The target is subunit IIB of a PTS cellobiose transporter from Bacillota: MKKVLIICAAGMSSSLIAKKTTDFFKTKNVPIELDATTVSKAPQLIQRGDFDFYLVSPQAKMSYEGLAKEAEKMGLPIDNIPPQSYIPTEAGITSLAKQVFTQLKPQLQAEK

The starting design is a 73-residue minibinder: HNPSRAEARFLRKFQRLRDRAIRTGDRRGTRFARAVIREIKETETDEDVLDIKLYGLERMVRQHDEAMAAANN

Predicted complex (target, then binder):
Amino acid sequence: MKKVLIICAAGMSSSLIAKKTTDFFKTKNVPIELDATTVSKAPQLIQRGDFDFYLVSPQAKMSYEGLAKEAEKMGLPIDNIPPQSYIPTEAGITSLAKQVFTQLKPQLQAEK
Amino acid sequence: HNPSRAEARFLRKFQRLRDRAIRTGDRRGTRFARAVIREIKETETDEDVLDIKLYGLERMVRQHDEAMAAANN
């Protein structure tokens, strides 16, 4: 199971987007699960190293560079979510799932 | 209905497995192969979504093969 952490400024949208994107992968039998946290909690979670990929919400984009330094210390990938992927519609969730899968595909293929 | 080269190879593999399962009376194998063939034949125009779908189908095949091996031991 590969785990992805969405880092957001606040609010219910990140938890809903994480759940819907996780459900997208479950429906397709892809072992990827997403969770959400806040910018204030993210450095501690990155330092624990329990996630395989970190995503910064559009609203938290200004925090990206500081969070990227923490992820780079751990040798773990981090990226920004484009605004069109941060919408809990079918199109938004599909766009986010494509971004996540593209990043994790080499790791998933190596475990075969 | 022009599947990608990867889809075409995967489709041919499961058509052969289906035909073998029918010949040997393997009802579980026949049902499984038919389900995979059905999934491949569904149209998908987004190449990136197709890539996700194919990965999931390959994983489903591996899980099926592992379950069959465990049942035989």

The site centres on the target's helical residues Phe24, Lys28, Lys98, Phe101, Lys105 and Leu108, plus a loop carrying Asn29, Val30 and Pro31. The binder meets it mainly with its third helix. All structures and outcomes here come from computational prediction, with nothing measured. Mutations are always in the binder, and each variant is compared with the working design, the best one so far.

What happens with Asp46→Tyr/Tyr55→His/Arg59→Phe? The result is a large predicted loss, with no reliable pose. Binder Asp46 had formed a salt bridge with target Lys98, Tyr55 had rested against target Val30, Pro31, Phe101 and Leu108, and Arg59 had hydrogen-bonded to target Asn29. Histidine offers less hydrophobic surface and phenylalanine cannot make those bonds, so several changes may contribute.

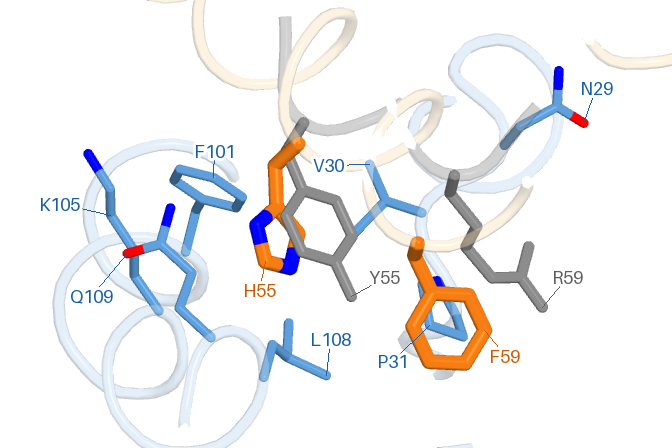
Tyr55→His/Arg59→Phe near target Asn29, Pro31 and Phe101, with old side chains gray, new ones orange and target residues blue. These views use one predicted model apiece and draw its polar contacts as dashes; the discussion ignores those that don't recur across predictions.

How does Asp51→Ser/Ile52→Gln/Arg59→Gln/Gln63→Trp fare? It brings a large predicted loss and cannot be placed with confidence. Binder Ile52 had lain against target Phe24 and Phe101, which probably suit polar glutamine poorly. The variant also removes Asp51's salt bridge to target Lys105 and replaces both side chains that bonded to target Asn29.

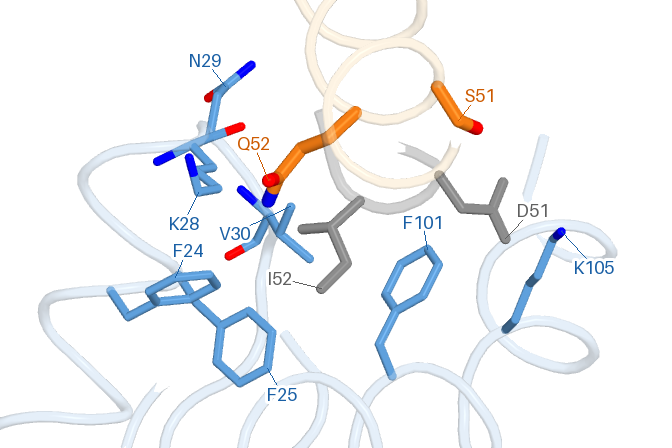
Ile52→Gln/Asp51→Ser, laid onto the earlier pose, near target Phe24, Phe101 and Lys105.

What about Asp46→Asn/Asp48→Gln/Asp51→Tyr/Met60→Glu? The predicted loss is large, and the pose is uncertain. Binder Met60 had only grazed target Asn29, but the aspartates had faced target Lys98 and Lys105. Neutralizing them all plausibly leaves these lysines without acidic partners.

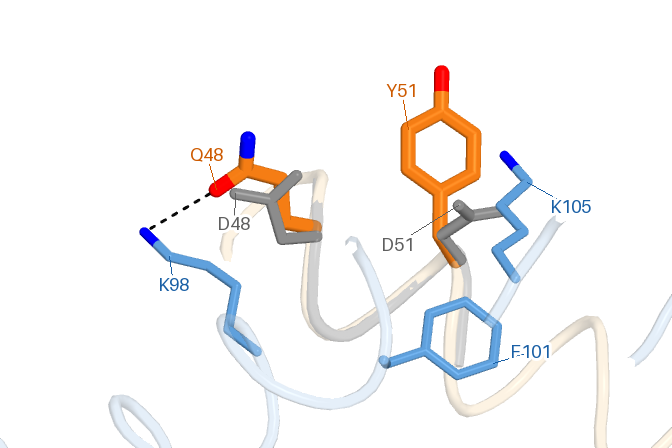
Asp51→Tyr/Asp48→Gln beside target Lys98, Phe101 and Lys105.

Next is Asp46→Glu/Val49→Ala/Arg59→Gln/Arg62→Phe: what follows? A large predicted loss, with no dependable placement. Binder position 46 keeps its charge, and Arg62 had no lasting contact. Likelier causes are trimming Val49, which touched target Lys98, and shortening Arg59, which reached both the backbone and side chain of target Asn29.

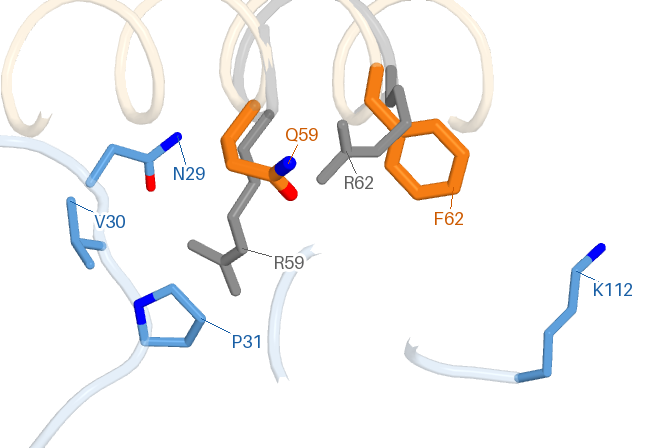
Arg59→Gln/Arg62→Phe near target Asn29, Pro31 and Lys112.

Where does Asp46→Arg/Asp51→Glu/Arg59→Val lead? It leads to a predicted loss, and the pose is unresolved. Binder position 51 stays acidic, but Arg46 puts a positive charge where aspartate had paired with target Lys98, and valine's side chain cannot hydrogen-bond to target Asn29. Either could be responsible.

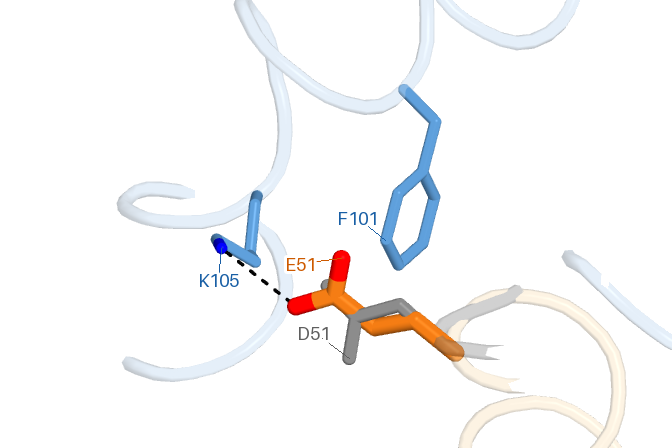
Asp51→Glu beside target Phe101 and Lys105.

What does Phe10→Ala/Lys13→Leu/Asp26→Asn/Asp46→Asn do? It gives a large predicted gain and becomes the working design. Binder positions 10 and 13, in the first helix, and 26, in a loop, have no lasting target contact before or after. Asn46 gives up the salt bridge to target Lys98 and just brushes target Thr94.

Meanwhile, the second helix joins the interface: binder Arg28 hydrogen-bonds to target Asn29, and binder Phe32 leans on target Lys28. Binder Val49 leaves target Lys98, which now pairs with Asp51, and Gly56 loses its backbone bond to target Asn29. The broader interface may explain the gain, though no single mutation can be credited.

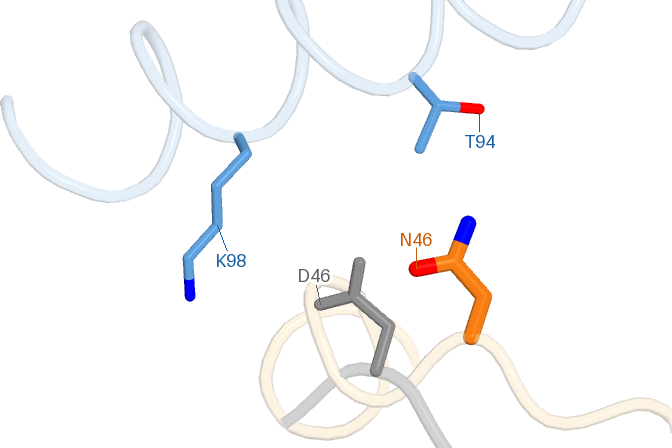
Asp46→Asn near target Thr94 and Lys98.

On this new background, how does Phe32→Leu/Ile52→Lys/Glu58→Lys do? A large predicted loss follows, without a trustworthy pose. Binder Ile52 had nestled among target Phe24, Phe25 and Phe101, where burying a charge is probably costly. Leu32 also removes the ring that met target Lys28, while Glu58 had no regular contact.

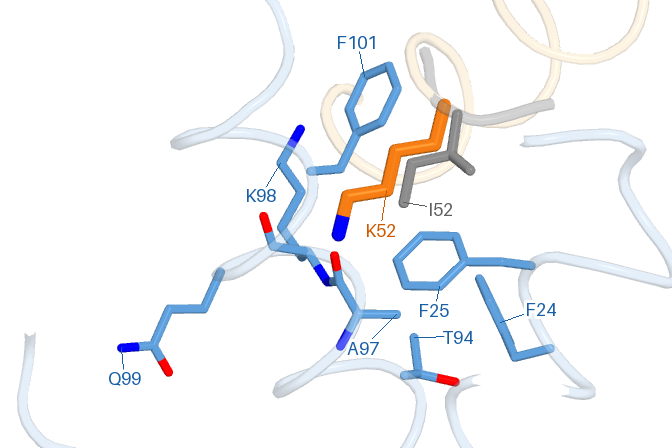
Ile52→Lys, laid onto the earlier pose, near target Phe24, Phe25 and Phe101.

And Phe32→Lys/Asp51→Ser/Ile52→Leu/Glu58→Gly? This is a large predicted loss. Binder Leu52 still meets the target's phenylalanines, and Ser51 hydrogen-bonds to target Lys105 in place of the Lys98 salt bridge. However, Lys32 only skims target Thr27, binder Arg28 leaves target Asn29, and binder Lys53 sits near the like charge of target Lys28. Gly58 may also loosen the helix. Retaining hydrophobic contact at 52 appears insufficient to offset these changes.

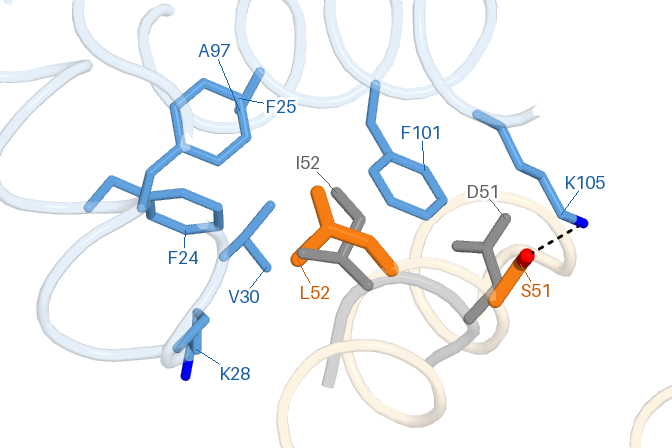
Ile52→Leu/Asp51→Ser near target Phe24, Phe25, Phe101 and Lys105.

What comes of Ala10→Phe/Asp51→Glu/Met60→Lys/Gln63→Glu? The prediction is a large loss. Binder Glu51 moves the salt bridge from target Lys98 to Lys105, while Lys60 and Glu63 only graze target Asn29, which their predecessors had engaged. The second helix's contacts through Arg28 and Phe32 vanish too. Restoring Phe10 might influence that helix indirectly, but this variant cannot isolate the effect.

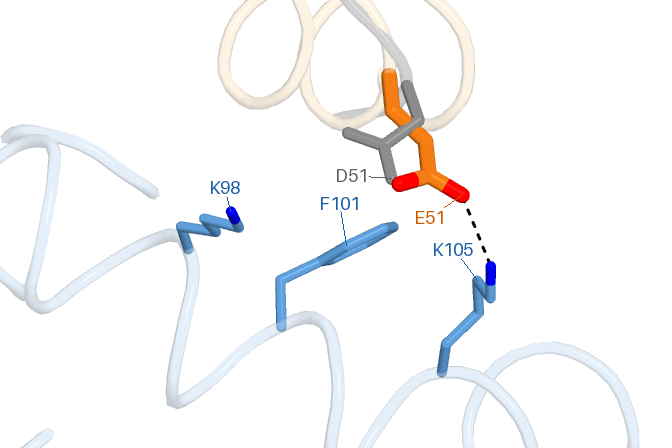
Asp51→Glu among target Lys98, Phe101 and Lys105.

How does Phe32→Tyr/Asp48→Gln/Arg59→Val compare? It shows a large predicted loss. Binder Tyr32 preserves the contact with target Lys28, and Gln48 swaps a backbone bond to target Lys98 for a hydrogen bond to target Thr102. But Val59 hardly reaches target Asn29, Gln63 loses its bond there, and Asp51's salt bridge to target Lys98 disappears. Those broken polar contacts probably outweigh the new ones.

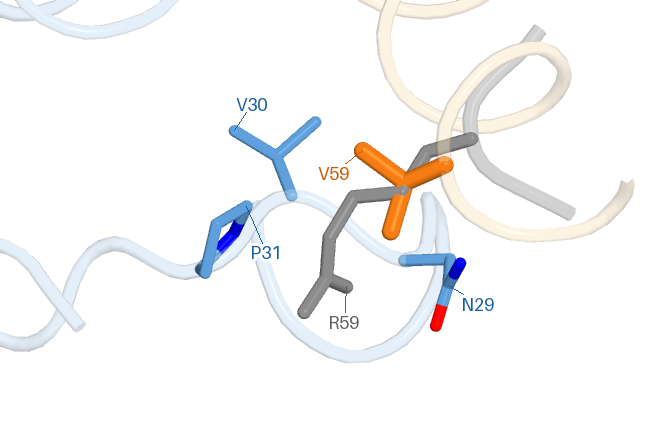
Arg59→Val beside target Asn29, Val30 and Pro31.

What is the effect of Phe32→Tyr/Asp51→Ser/Gly56→Leu/Arg59→Ile? The predicted loss is large, and no firm pose emerges. Binder Gly56 had sat close to target Lys28, Asn29 and Val30, where leucine may not fit. Ser51 also lacks the charge that paired with target Lys98, and Ile59 cannot reproduce arginine's hydrogen bonds.

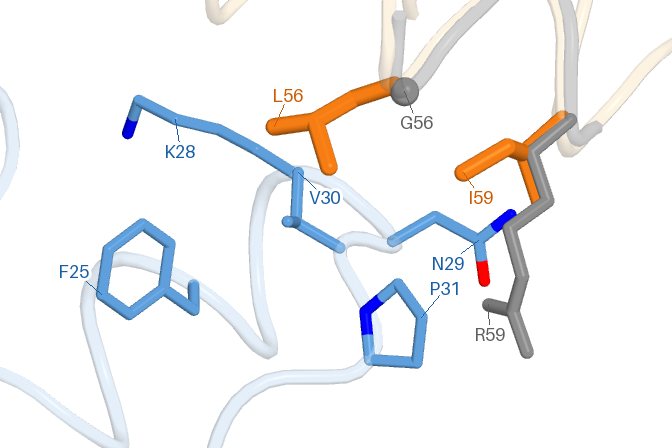
Arg59→Ile/Gly56→Leu, laid onto the earlier pose, near target Lys28, Asn29 and Pro31.

What changes with Asp51→Phe/Glu58→Arg/Gln63→Asn? They produce a large predicted loss. Binder Phe51 forfeits the salt bridge to target Lys98 and makes only glancing contact with target Phe101, so a neighbouring ring seems a poor substitute for charge. Asn63, shorter than glutamine, loses the hydrogen bond to target Asn29. Position 58 stays out of contact.

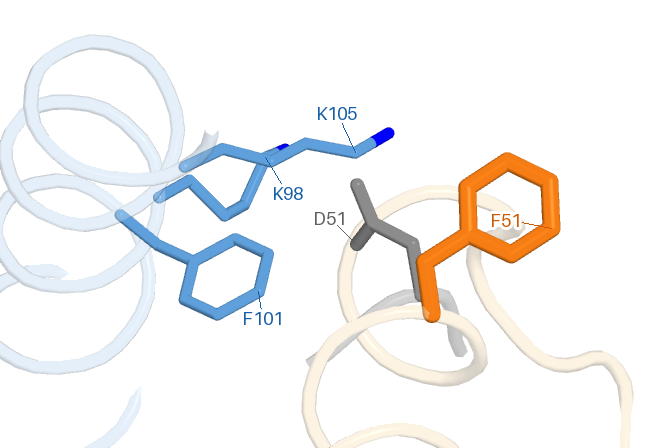
Asp51→Phe among target Lys98, Phe101 and Lys105.

How about Phe32→His/Asn46→Ser/Arg59→Phe? Here the model gives a large predicted loss and an unsettled pose. Binder Asn46 had contributed little direct contact. Suspicion falls more on removing Arg59's bonds to target Asn29, and on putting a smaller, more polar ring where Phe32 met target Lys28.

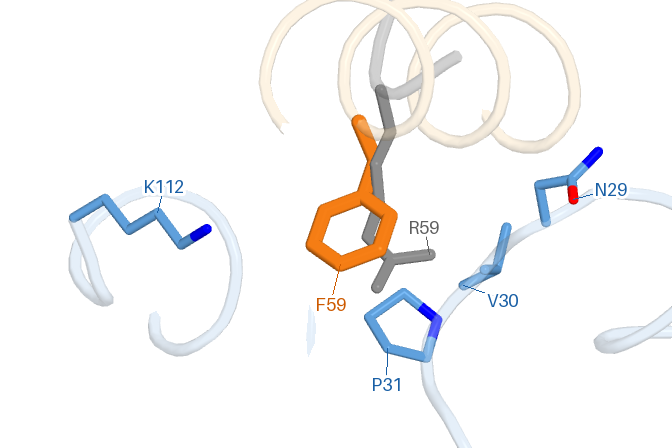
Arg59→Phe near target Asn29, Val30 and Pro31.

What does Phe32→Leu/Lys53→Ile/Arg62→Gly yield? It yields a large predicted loss, with the binder's position in doubt. Binder Phe32 and Lys53 had both pressed against target Lys28, and branched replacements may fit its long side chain less well. Arg62 had no lasting contact, but glycine there could destabilize the third helix.

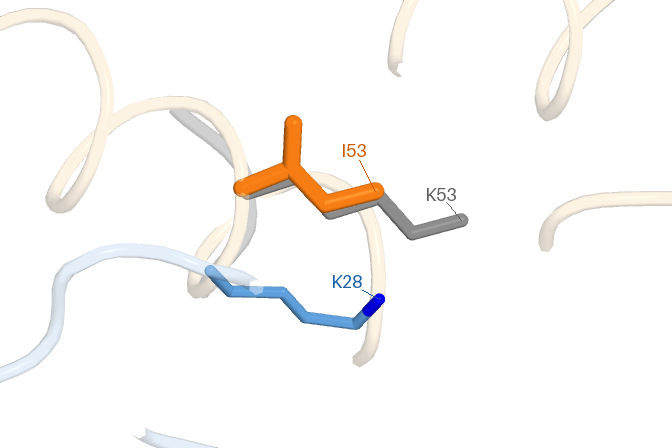
Lys53→Ile beside target Lys28.

What happens with Pro3→Leu/Glu44→Pro/Asp48→Glu? This variant earns a predicted gain and becomes the working design. Where binder Asp48 made a backbone hydrogen bond to target Lys98, the longer Glu48 lies along that lysine and forms a salt bridge, taking over from Asp51. Binder Val49 regains its contact there too. Glutamate's reach is a plausible cause, although the loop mutations, both out of contact, could help indirectly.

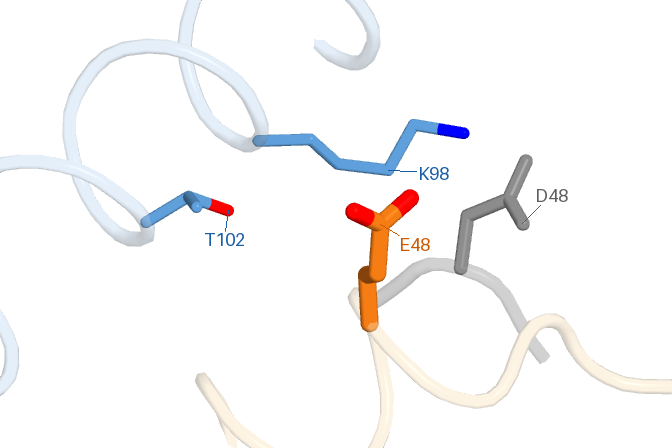
Asp48→Glu near target Lys98 and Thr102.

How does Ala21→Glu/Glu48→Asp/Tyr55→Ala turn out? It ends in a large predicted loss, with no convincing pose. Alanine removes the binder ring that spanned target Val30, Pro31, Phe101 and Leu108, probably leaving a gap. Asp48 also shortens the partner of target Lys98, while binder position 21 had no regular contact.

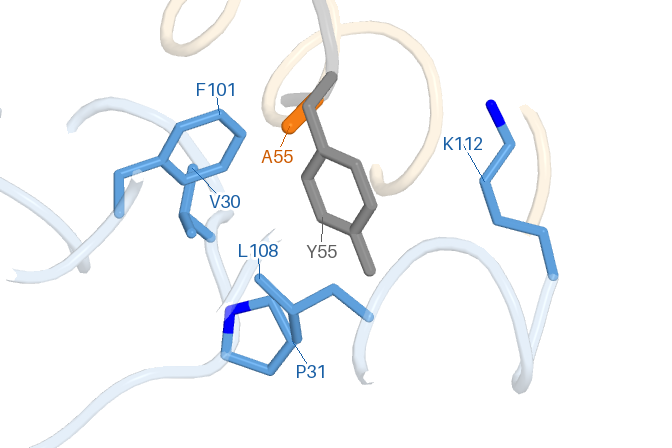
Tyr55→Ala, laid onto the earlier pose, near target Val30, Pro31, Phe101 and Leu108.

The best design overall carries Pro3→Leu/Phe10→Ala/Lys13→Leu/Asp26→Asn/Glu44→Pro/Asp46→Asn/Asp48→Glu, a large predicted gain over the start with a confidently modelled interface: HNLSRAEARALRLFQRLRDRAIRTGNRRGTRFARAVIREIKETPTNEEVLDIKLYGLERMVRQHDEAMAAANN

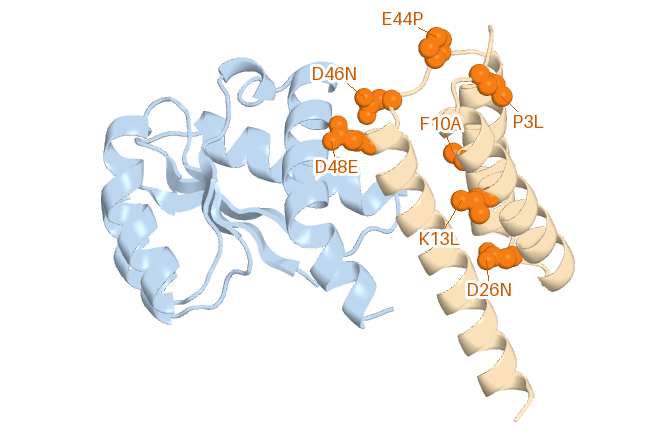
The final complex, with the target pale blue, the binder pale orange and side chains that differ from the start as orange spheres.

For this target, the predictions favor a hydrophobic centre with polar partners on either side. Binder Ile52 meets target Phe24, Phe25 and Phe101, while Tyr55 covers target Val30, Pro31, Phe101 and Leu108. On one side, the acidic Glu48 and Asp51 pair with target Lys98 and Lys105, supported by Val49. On the other, the long hydrogen-bonding side chains of Arg59 and Gln63 engage target Asn29, alongside binder Arg28 and Met60. Binder Phe32 and Lys53 rest against target Lys28.

The predictions disfavor polar or charged residues at binder position 52, a smaller side chain at 55, bulk at 56, losing the acid at 51, and replacing Arg59 or Phe32. Because mutations always came in groups, these preferences are inferences from the combined outcomes.